Fitting a minibinder to an ArsR/SmtB family transcription factor

The site posed a problem of mixed chemistry. Its largely helical surface set arginines and a few acidic groups among exposed tryptophans and leucines, so a binder had to cover greasy side chains without stranding the charges beside them. The target was an ArsR/SmtB family transcription factor from Microbacteriaceae, possibly a single domain of it, and the binder was 91 residues long. All structures and effects on binding described here came from computer prediction, and none from measurement at the bench.

Target sequence: MMNPFQVMSEPIRRRIIELLSSGSHTATEIGDVVMAEFSVTRRAATWHLRILLENEWIDVRLDGPIRHYFLDGTGLNLLRAQVRDLEELWERRIGWLADYDPQPEHALPVVRSMLLRPPRPPRPPRLPSGEAKGLRGRDRRDDLWAPPGLFD

Starting binder sequence: GDDDDDDDEFSPEEEAEFKAQDARAAEQGMQEALPMFRVWLTAAARVSSDAEFDAFAEELRPMLKQMYPNVDPEKMNREFDKVVADVKAAQ

The predicted pose of the binder on its target:
Amino acid sequence: MMNPFQVMSEPIRRRIIELLSSGSHTATEIGDVVMAEFSVTRRAATWHLRILLENEWIDVRLDGPIRHYFLDGTGLNLLRAQVRDLEELWERRIGWLADYDPQPEHALPVVRSMLLRPPRPPRPPRLPSGEAKGLRGRDRRDDLWAPPGLFD
Amino acid sequence: GDDDDDDDEFSPEEEAEFKAQDARAAEQGMQEALPMFRVWLTAAARVSSDAEFDAFAEELRPMLKQMYPNVDPEKMNREFDKVVADVKAAQ
């Protein structure tokens, strides 16, 4: 099994994951996009699908001769675990600098949010039926600008 | 092209070529990750003794190796050492 950072090092594999983020696609559909966008062969696209499948980033469902690919969360979860390991190292070694002042602006990149409060524990594992939809675009208080000529 | 039966088998020559492409992509991925390590090392250098900084750098090194286990370890060490040296020189 390949490390998730290595799996995601290939731009073609990242693009395939993006395509599948909205739902499943056939091998032909994915291949057509990859060939057009990266100027590679269909064999190359098939190779990347194989790598993603073997490393549990995607899965496949067969419908006769047609392969339908869709995302599998296992690969992403492994990536998240490795990111968490890096955050823990930072928190243990650097995040204890509670006196760190992000002013002055010239000295260091500001890294406050990642390093001072790791998200622990994460929310309890949820069965799929428990997810509530978030409010997207509800920051639109700017929303309701009336046209200048609306009122006299 | 809807011939899925051929898509699962690769000749030894094809496998070698695609594995070489994957190795180059992994190396590029490592090169793109080094700026993140530079940011962390820079922050550490500002707030750590020399000994604490060196210890932090040596804890980071194996994590870079874990992220990219197929990249040449000698090249990886040289690139990481360049980042550490650059951060120290900027002190």
């Amino acid at each position: 099994m390949m490390n998730p950072f290595q799996v995601m090092s290939e731009p073609i594999r990242r693009r395939i994951i993006e395509l599948l983020s909205s739902g499943s696609h056939t091998a032909t559909e994915i291949g057509d996009v990859v060939m057009a966008e990266f100027s590679v062969t269909r064999r190359a696209a098939t190779w990347h699908l194989r790598i993603l499948l073997e490393n549990e980033w995607i899965d496949v469902r067969l419908d006769g001769p047609i392969r339908h690919y869709f995302l599998d969360g296992t690969g992403l979860n492994l990536l998240r675990a490795q990111v968490r390991d890096l955050e823990e190292l930072w928190e243990r070694r650097i995040g204890w600098l509670a006196d760190y002042d992000p002013q002055p602006e010239h000295a260091l990149p500001v890294v406050r949010s990642m390093l001072l409060r790791p998200p622990r524990p994460p929310r309890p594992p949820r069965l799929p039926s428990g997810e509530a939809k978030g409010l997207r675009g509800r920051d639109r208080r700017d929303d309701l600008w009336a046209p200048p000529g609306l009122f006299d | 092209g809807d011939d899925d039966d051929d898509d699962d088998e690769f000749s030894p020559e094809e496998e070698a070529e695609f594995k070489a492409q994957d190795a180059r992509a992994a190396e590029q991925g490592m090169q793109e990750a080094l700026p993140m390590f530079r940011v962390w090392l820079t922050a550490a250098a500002r707030v750590s003794s020399d000994a604490e900084f060196d210890a932090f750098a040596e804890e980071l090194r194996p994590m870079l190796k874990q992220m990219y286990p197929n990249v040449d370890p000698e090249k990886m060490n040289r690139e990481f050492d360049k980042v550490v040296a650059d951060v120290k020189a900027a002190q």

In the starting model, the binder's acidic N-terminal loop and the beginning of its first helix lay against target R43, W47, R50 and R67. Farther along, binder W40, F56 and their neighbours covered a patch formed by target L86, L89, W90 and I94, while the loop after the second helix met target N3, F5 and Q6. All mutations were in the binder. Each candidate was built on, and compared with, the best design up to that point, called the working design.

G29I was predicted to diminish binding sharply. The glycine, in the first helix, had only grazed target S9, and with isoleucine there the complex could not be modelled with confidence. Glycine lets a helix approach another surface very closely, so a branched side chain may have had no room, although there were no reliable new contacts to confirm this. G29 stayed.

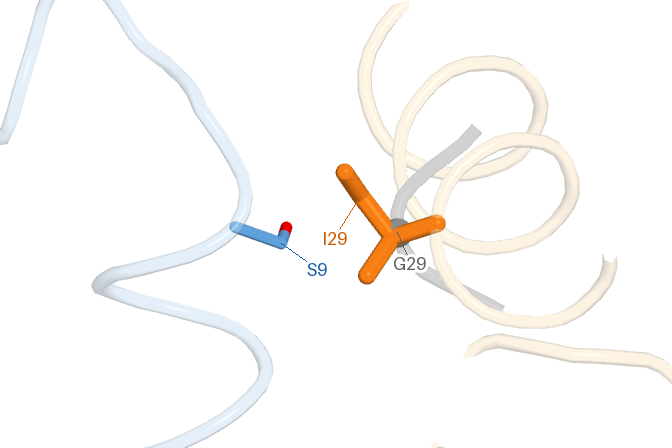
G29I beside target S9, with the old side chain in gray, the new one in orange and target residues in blue. The close-ups each come from a single predicted structure, whose polar contacts are dashed; a bond that most other predictions lack is treated as absent in the text.

V47R came out ahead in the prediction. The valine, late in the first helix, had rested against target L97, whereas the arginine formed a salt bridge with target D99. A long, flexible, positive side chain could reach an acid that valine could not pair with, which plausibly outweighed the small hydrophobic contact given up. R47 entered the working design.

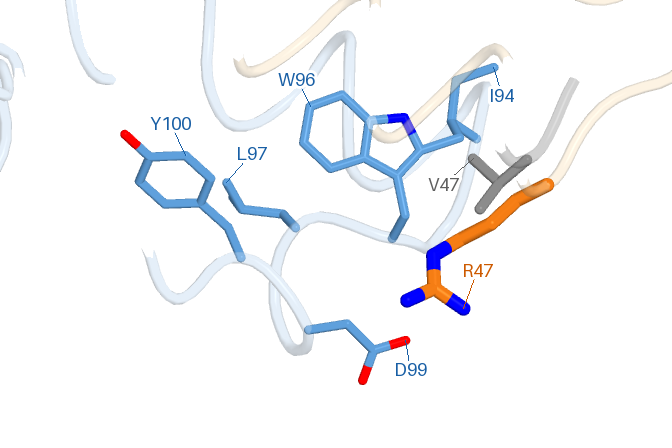
V47R with target I94, W96, L97, D99 and Y100.

With A25H, predicted affinity was much lower. The alanine, in the first helix, had sat against target E10. Histidine kept that contact and added hydrogen bonds to E10 and, through a backbone group, to target S9, but binder N70 lost its backbone hydrogen bond to target Q6. The ring may have been too bulky for this spot, gaining local bonds at the expense of the fit nearby. Alanine was retained.

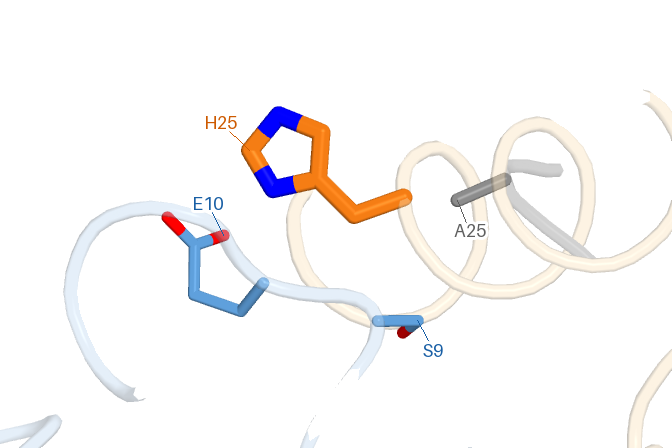
A25H next to target S9 and E10.

M67F ranked lower than the working design. At the end of the second helix, methionine had touched target F5, and phenylalanine extended the contact to target Q82 and L86. Here too the backbone hydrogen bond between binder N70 and target Q6 disappeared. Perhaps the rigid ring nudged the following loop where the pliable methionine had not. The mutation was dropped.

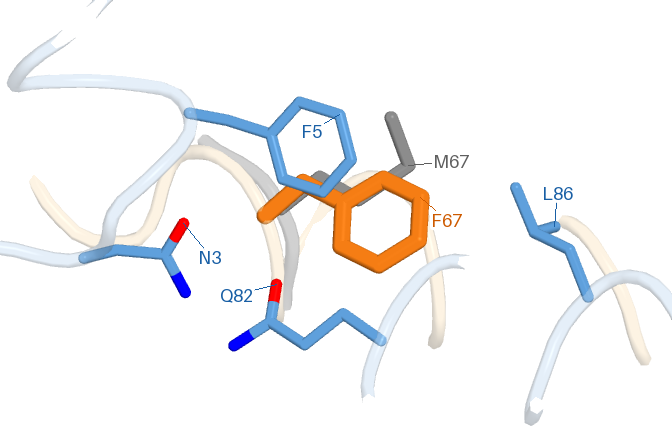
M67F among target N3, F5, Q82 and L86.

M63K was predicted to boost binding. This methionine in the second helix had lain across target D85, L86 and L89. Lysine still covered the leucines with its hydrocarbon stem, and its amino group made a salt bridge with D85. That dual character seemed to suit the border between a greasy patch and an acid, even though binder F56 lost contact with target W90. K63 was carried forward alongside R47.

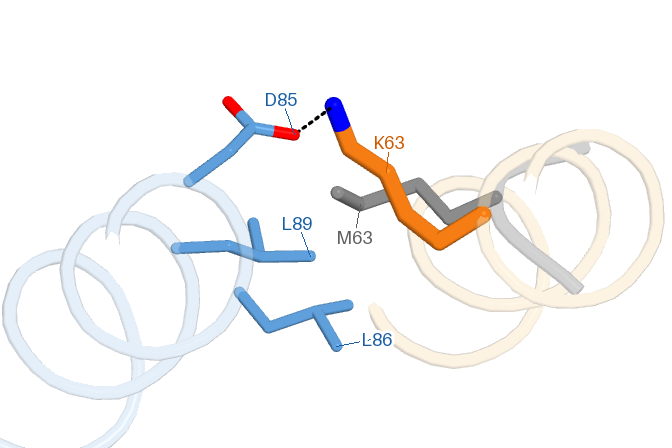
M63K with target D85, L86 and L89, the old binder laid onto the new pose.

Q66E left predicted affinity about where it was. Near the end of the second helix, glutamine and glutamate both made a backbone hydrogen bond with target N3. The binder shifted somewhat on the target, but the new charge found no salt bridge. The working design kept Q66.

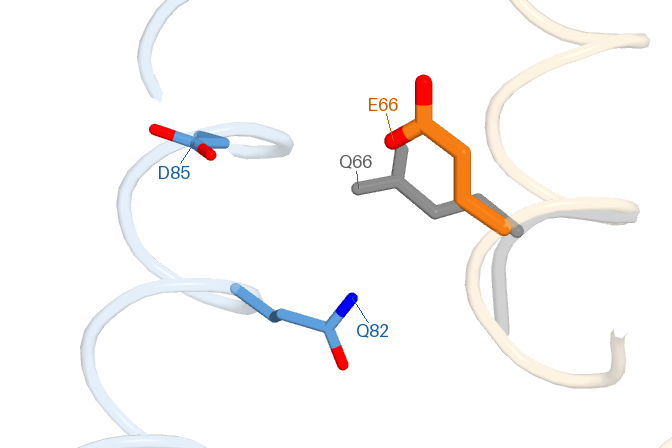
Q66E near target Q82 and D85.

F10L+E14D+E52T+K63D came out far behind in the prediction, with no dependable placement of the binder. Before the change, F10 in the N-terminal loop had nestled among target R43, T46, W47 and R50, and E14 in the first helix had paired with R43. In the second helix, E52 had only brushed target R93, while K63 had paired with target D85. Shrinking the ring, shortening the acid at 14 and putting a negative charge beside D85 were all plausible costs, but they could not be separated. None of the mutations was kept.

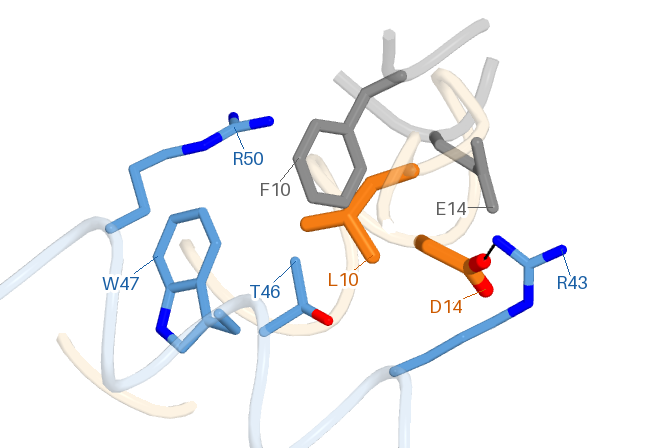
F10L and E14D with target R43, T46, W47 and R50.

For A26I, predicted affinity was higher. Both side chains at this first-helix position lay against target Q6, the isoleucine presumably more fully. Elsewhere, binder N70 gained a hydrogen bond to Q6, binder A43 met target W90, and binder E59 formed a salt bridge with target R92. The larger side chain may have settled the whole binder, though the local contact alone did not explain the gain. I26 joined the working design.

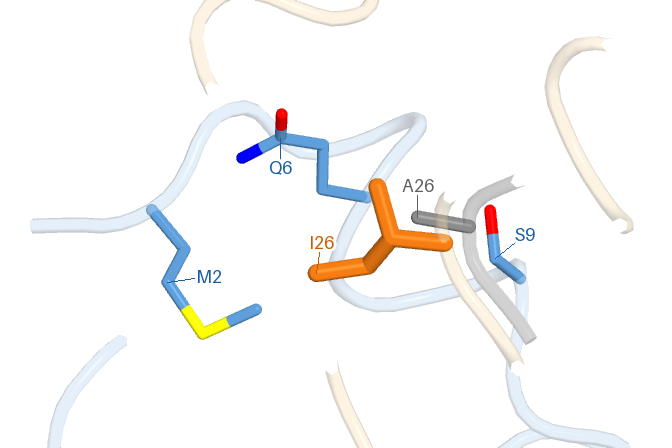
A26I beside target M2, Q6 and S9.

A55E ranked about level with the working design. The alanine in the second helix had scarcely reached target R93, and glutamate formed a salt bridge with it. The pairing of binder R47 with target D99, which had evidently lapsed, also returned. Exposed ion pairs compete with water, and R93 already had binder E59 as a partner, which might explain the lack of benefit. A55 remained.

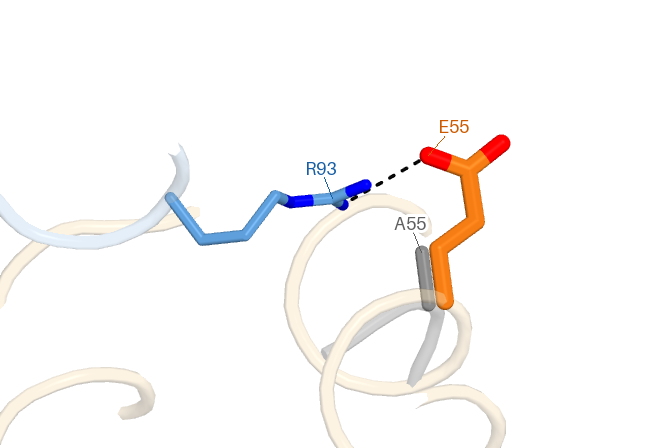
A55E facing target R93.

D7P made essentially no difference to predicted binding. The aspartate in the N-terminal loop had held no persistent contact, whereas proline leaned on target R50 and R67, and binder D5 gained a hydrogen bond to target T46. These additions may have been offset by the loss of a negative charge near the arginines. The proline was not adopted.

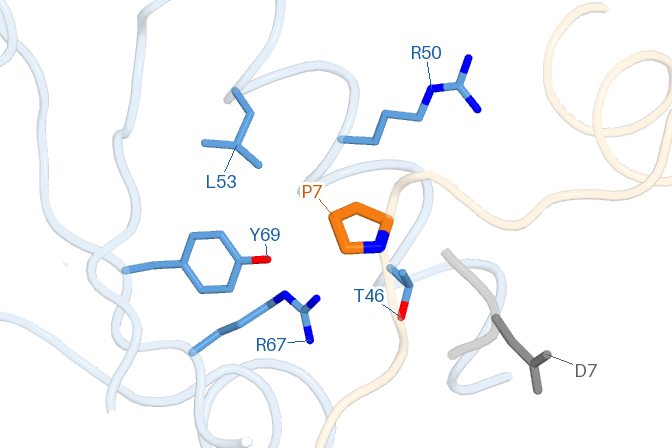
D7P with target T46, R50, L53, R67 and Y69, the old binder laid onto the new pose.

I26T+G29A+W40F+Y68F was predicted to diminish binding greatly. In the first helix, T26 stayed against target Q6 and added a hydrogen bond to target S9, A29 pressed on S9, and F40 covered target L86 and W90 as tryptophan had. In the loop after the second helix, F68 hardly reached target F5, which tyrosine had lain against. The binder shifted, and its N70 lost its hydrogen bonds to Q6. Crowding at position 29 would agree with the G29I result, but no single mutation could be blamed, and the set was discarded.

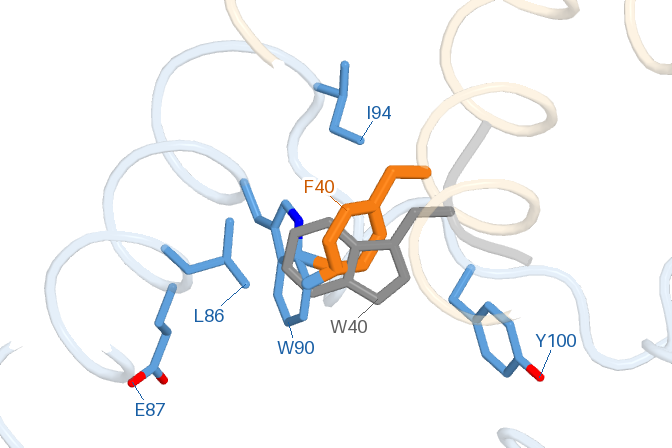
W40F with target L86, E87, W90, I94 and Y100.

A25S came out roughly even in the prediction. Serine preserved alanine's contact with target E10 and added a hydrogen bond to it. Set beside A25H, this suggested that small size mattered more at position 25 than hydrogen bonding. The working design was unchanged.

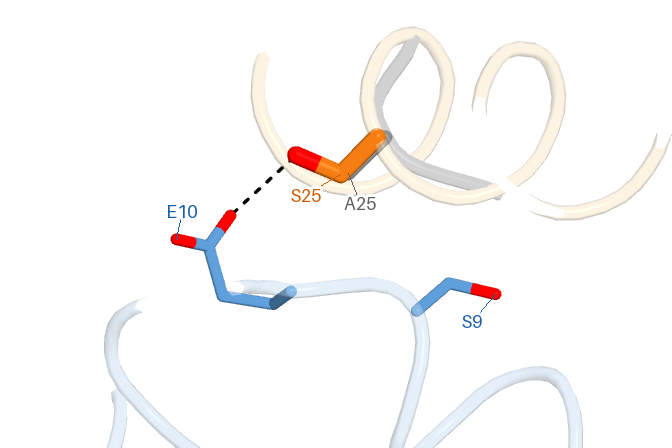
A25S next to target S9 and E10.

L60Y+M67Q+Y68F+P69M ranked far lower. In the second helix, Y60 added target L86 to leucine's contact with L89, and Q67 stayed on target F5 while gaining a backbone hydrogen bond to target N3. In the loop, F68 left F5 and only skimmed target N3 and Q6, and M69 traded proline's hold on those residues for target M2. Distant contacts went too, between binder E9, E15 and A25 and target R43, W47 and E10, respectively. Remodelling the loop may have unseated the binder, though the individual effects were unresolved. The candidate was set aside.

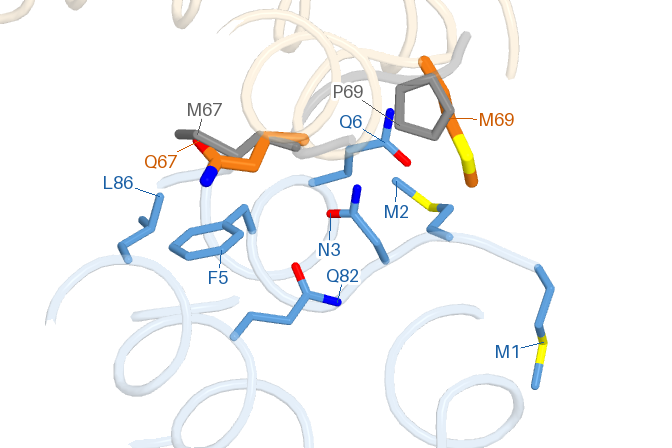
M67Q and P69M with target M1, M2, N3, F5, Q6, Q82 and L86.

Predicted affinity was much lower for D8N+F18Y+A25F+E59D. Loop position 8 had little contact before or after. In the first helix, Y18 hydrogen-bonded to the backbone of target A44 and kept target W47, but lost phenylalanine's contact with R43, while F25 spread from target E10 onto S9 and P11. In the second helix, the shorter D59 still paired with target R93 but no longer with R92. Binder D6 picked up target T46, and binder D22 lost its hydrogen bond to W47. Bulk at 25 was a reasonable suspect after A25H, but was not isolated here. Nothing was carried over.

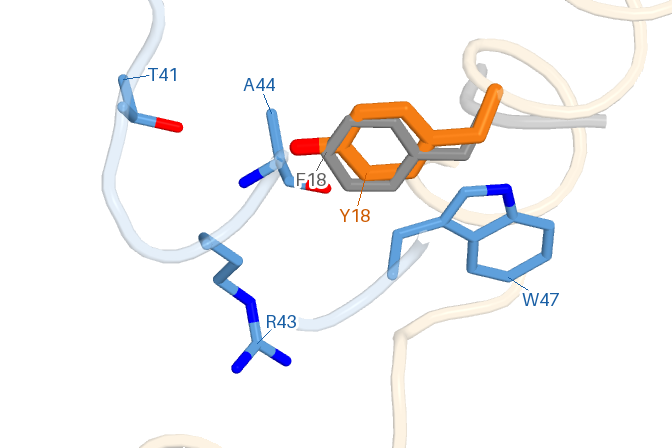
F18Y with target T41, R43, A44 and W47.

E32D+A44F+Q66E+N70D came out ahead in the prediction. In the first helix, position 32 had no lasting target contact in either form, while F44 extended alanine's contact with target I94 to R93. E66 added target Q82 to its backbone hydrogen bonding with N3, and D70 in the loop preserved asparagine's bonds to target Q6. Binder F10 lost contact with target R50. The broader packing at 44 may have helped, and Q66E had been neutral alone in an earlier design, but credit belonged only to the group. All four mutations were kept.

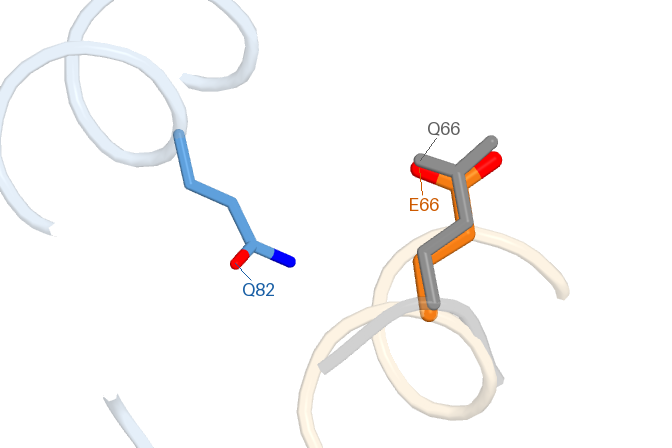
Q66E beside target Q82.

That candidate was the best overall. It carried A26I+E32D+A44F+V47R+M63K+Q66E+N70D and ranked far higher than the start, with a confidently predicted interface.

Final binder sequence: GDDDDDDDEFSPEEEAEFKAQDARAIEQGMQDALPMFRVWLTAFARRSSDAEFDAFAEELRPKLKEMYPDVDPEKMNREFDKVVADVKAAQ

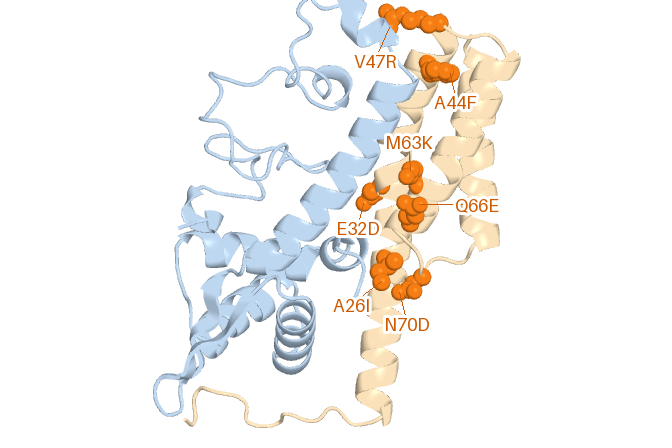
The whole final complex, with the target in pale blue, the binder in pale orange and the side chains that differ from the start as orange spheres.

Taken together, the predictions favored an acidic binder loop along target R43 and R67, with aromatic binder F10 and F18 on target R43 and W47, and acidic binder E14 and D22 paired with target R43 and R13. Binder W40, A43 and F44 covered the target's hydrophobic patch, with binder E59 engaging R92 and R93 at its edge. Binder M67, Y68, P69 and D70 held target N3, F5 and Q6. Most of these positions were varied only in groups or not at all, so their support was mainly structural.

The clearest predicted preferences, from single mutations, were isoleucine at binder position 26 and long, positive side chains at 47 and 63, although the salt bridges to target D99 and D85 did not persist in the final model. The predictions also favored keeping alanine or serine at 25, glycine at 29 and methionine at 67. They argued against bulk facing target S9 and E10, and against changes that loosened the binder's hold on target Q6, even when those changes added contacts of their own.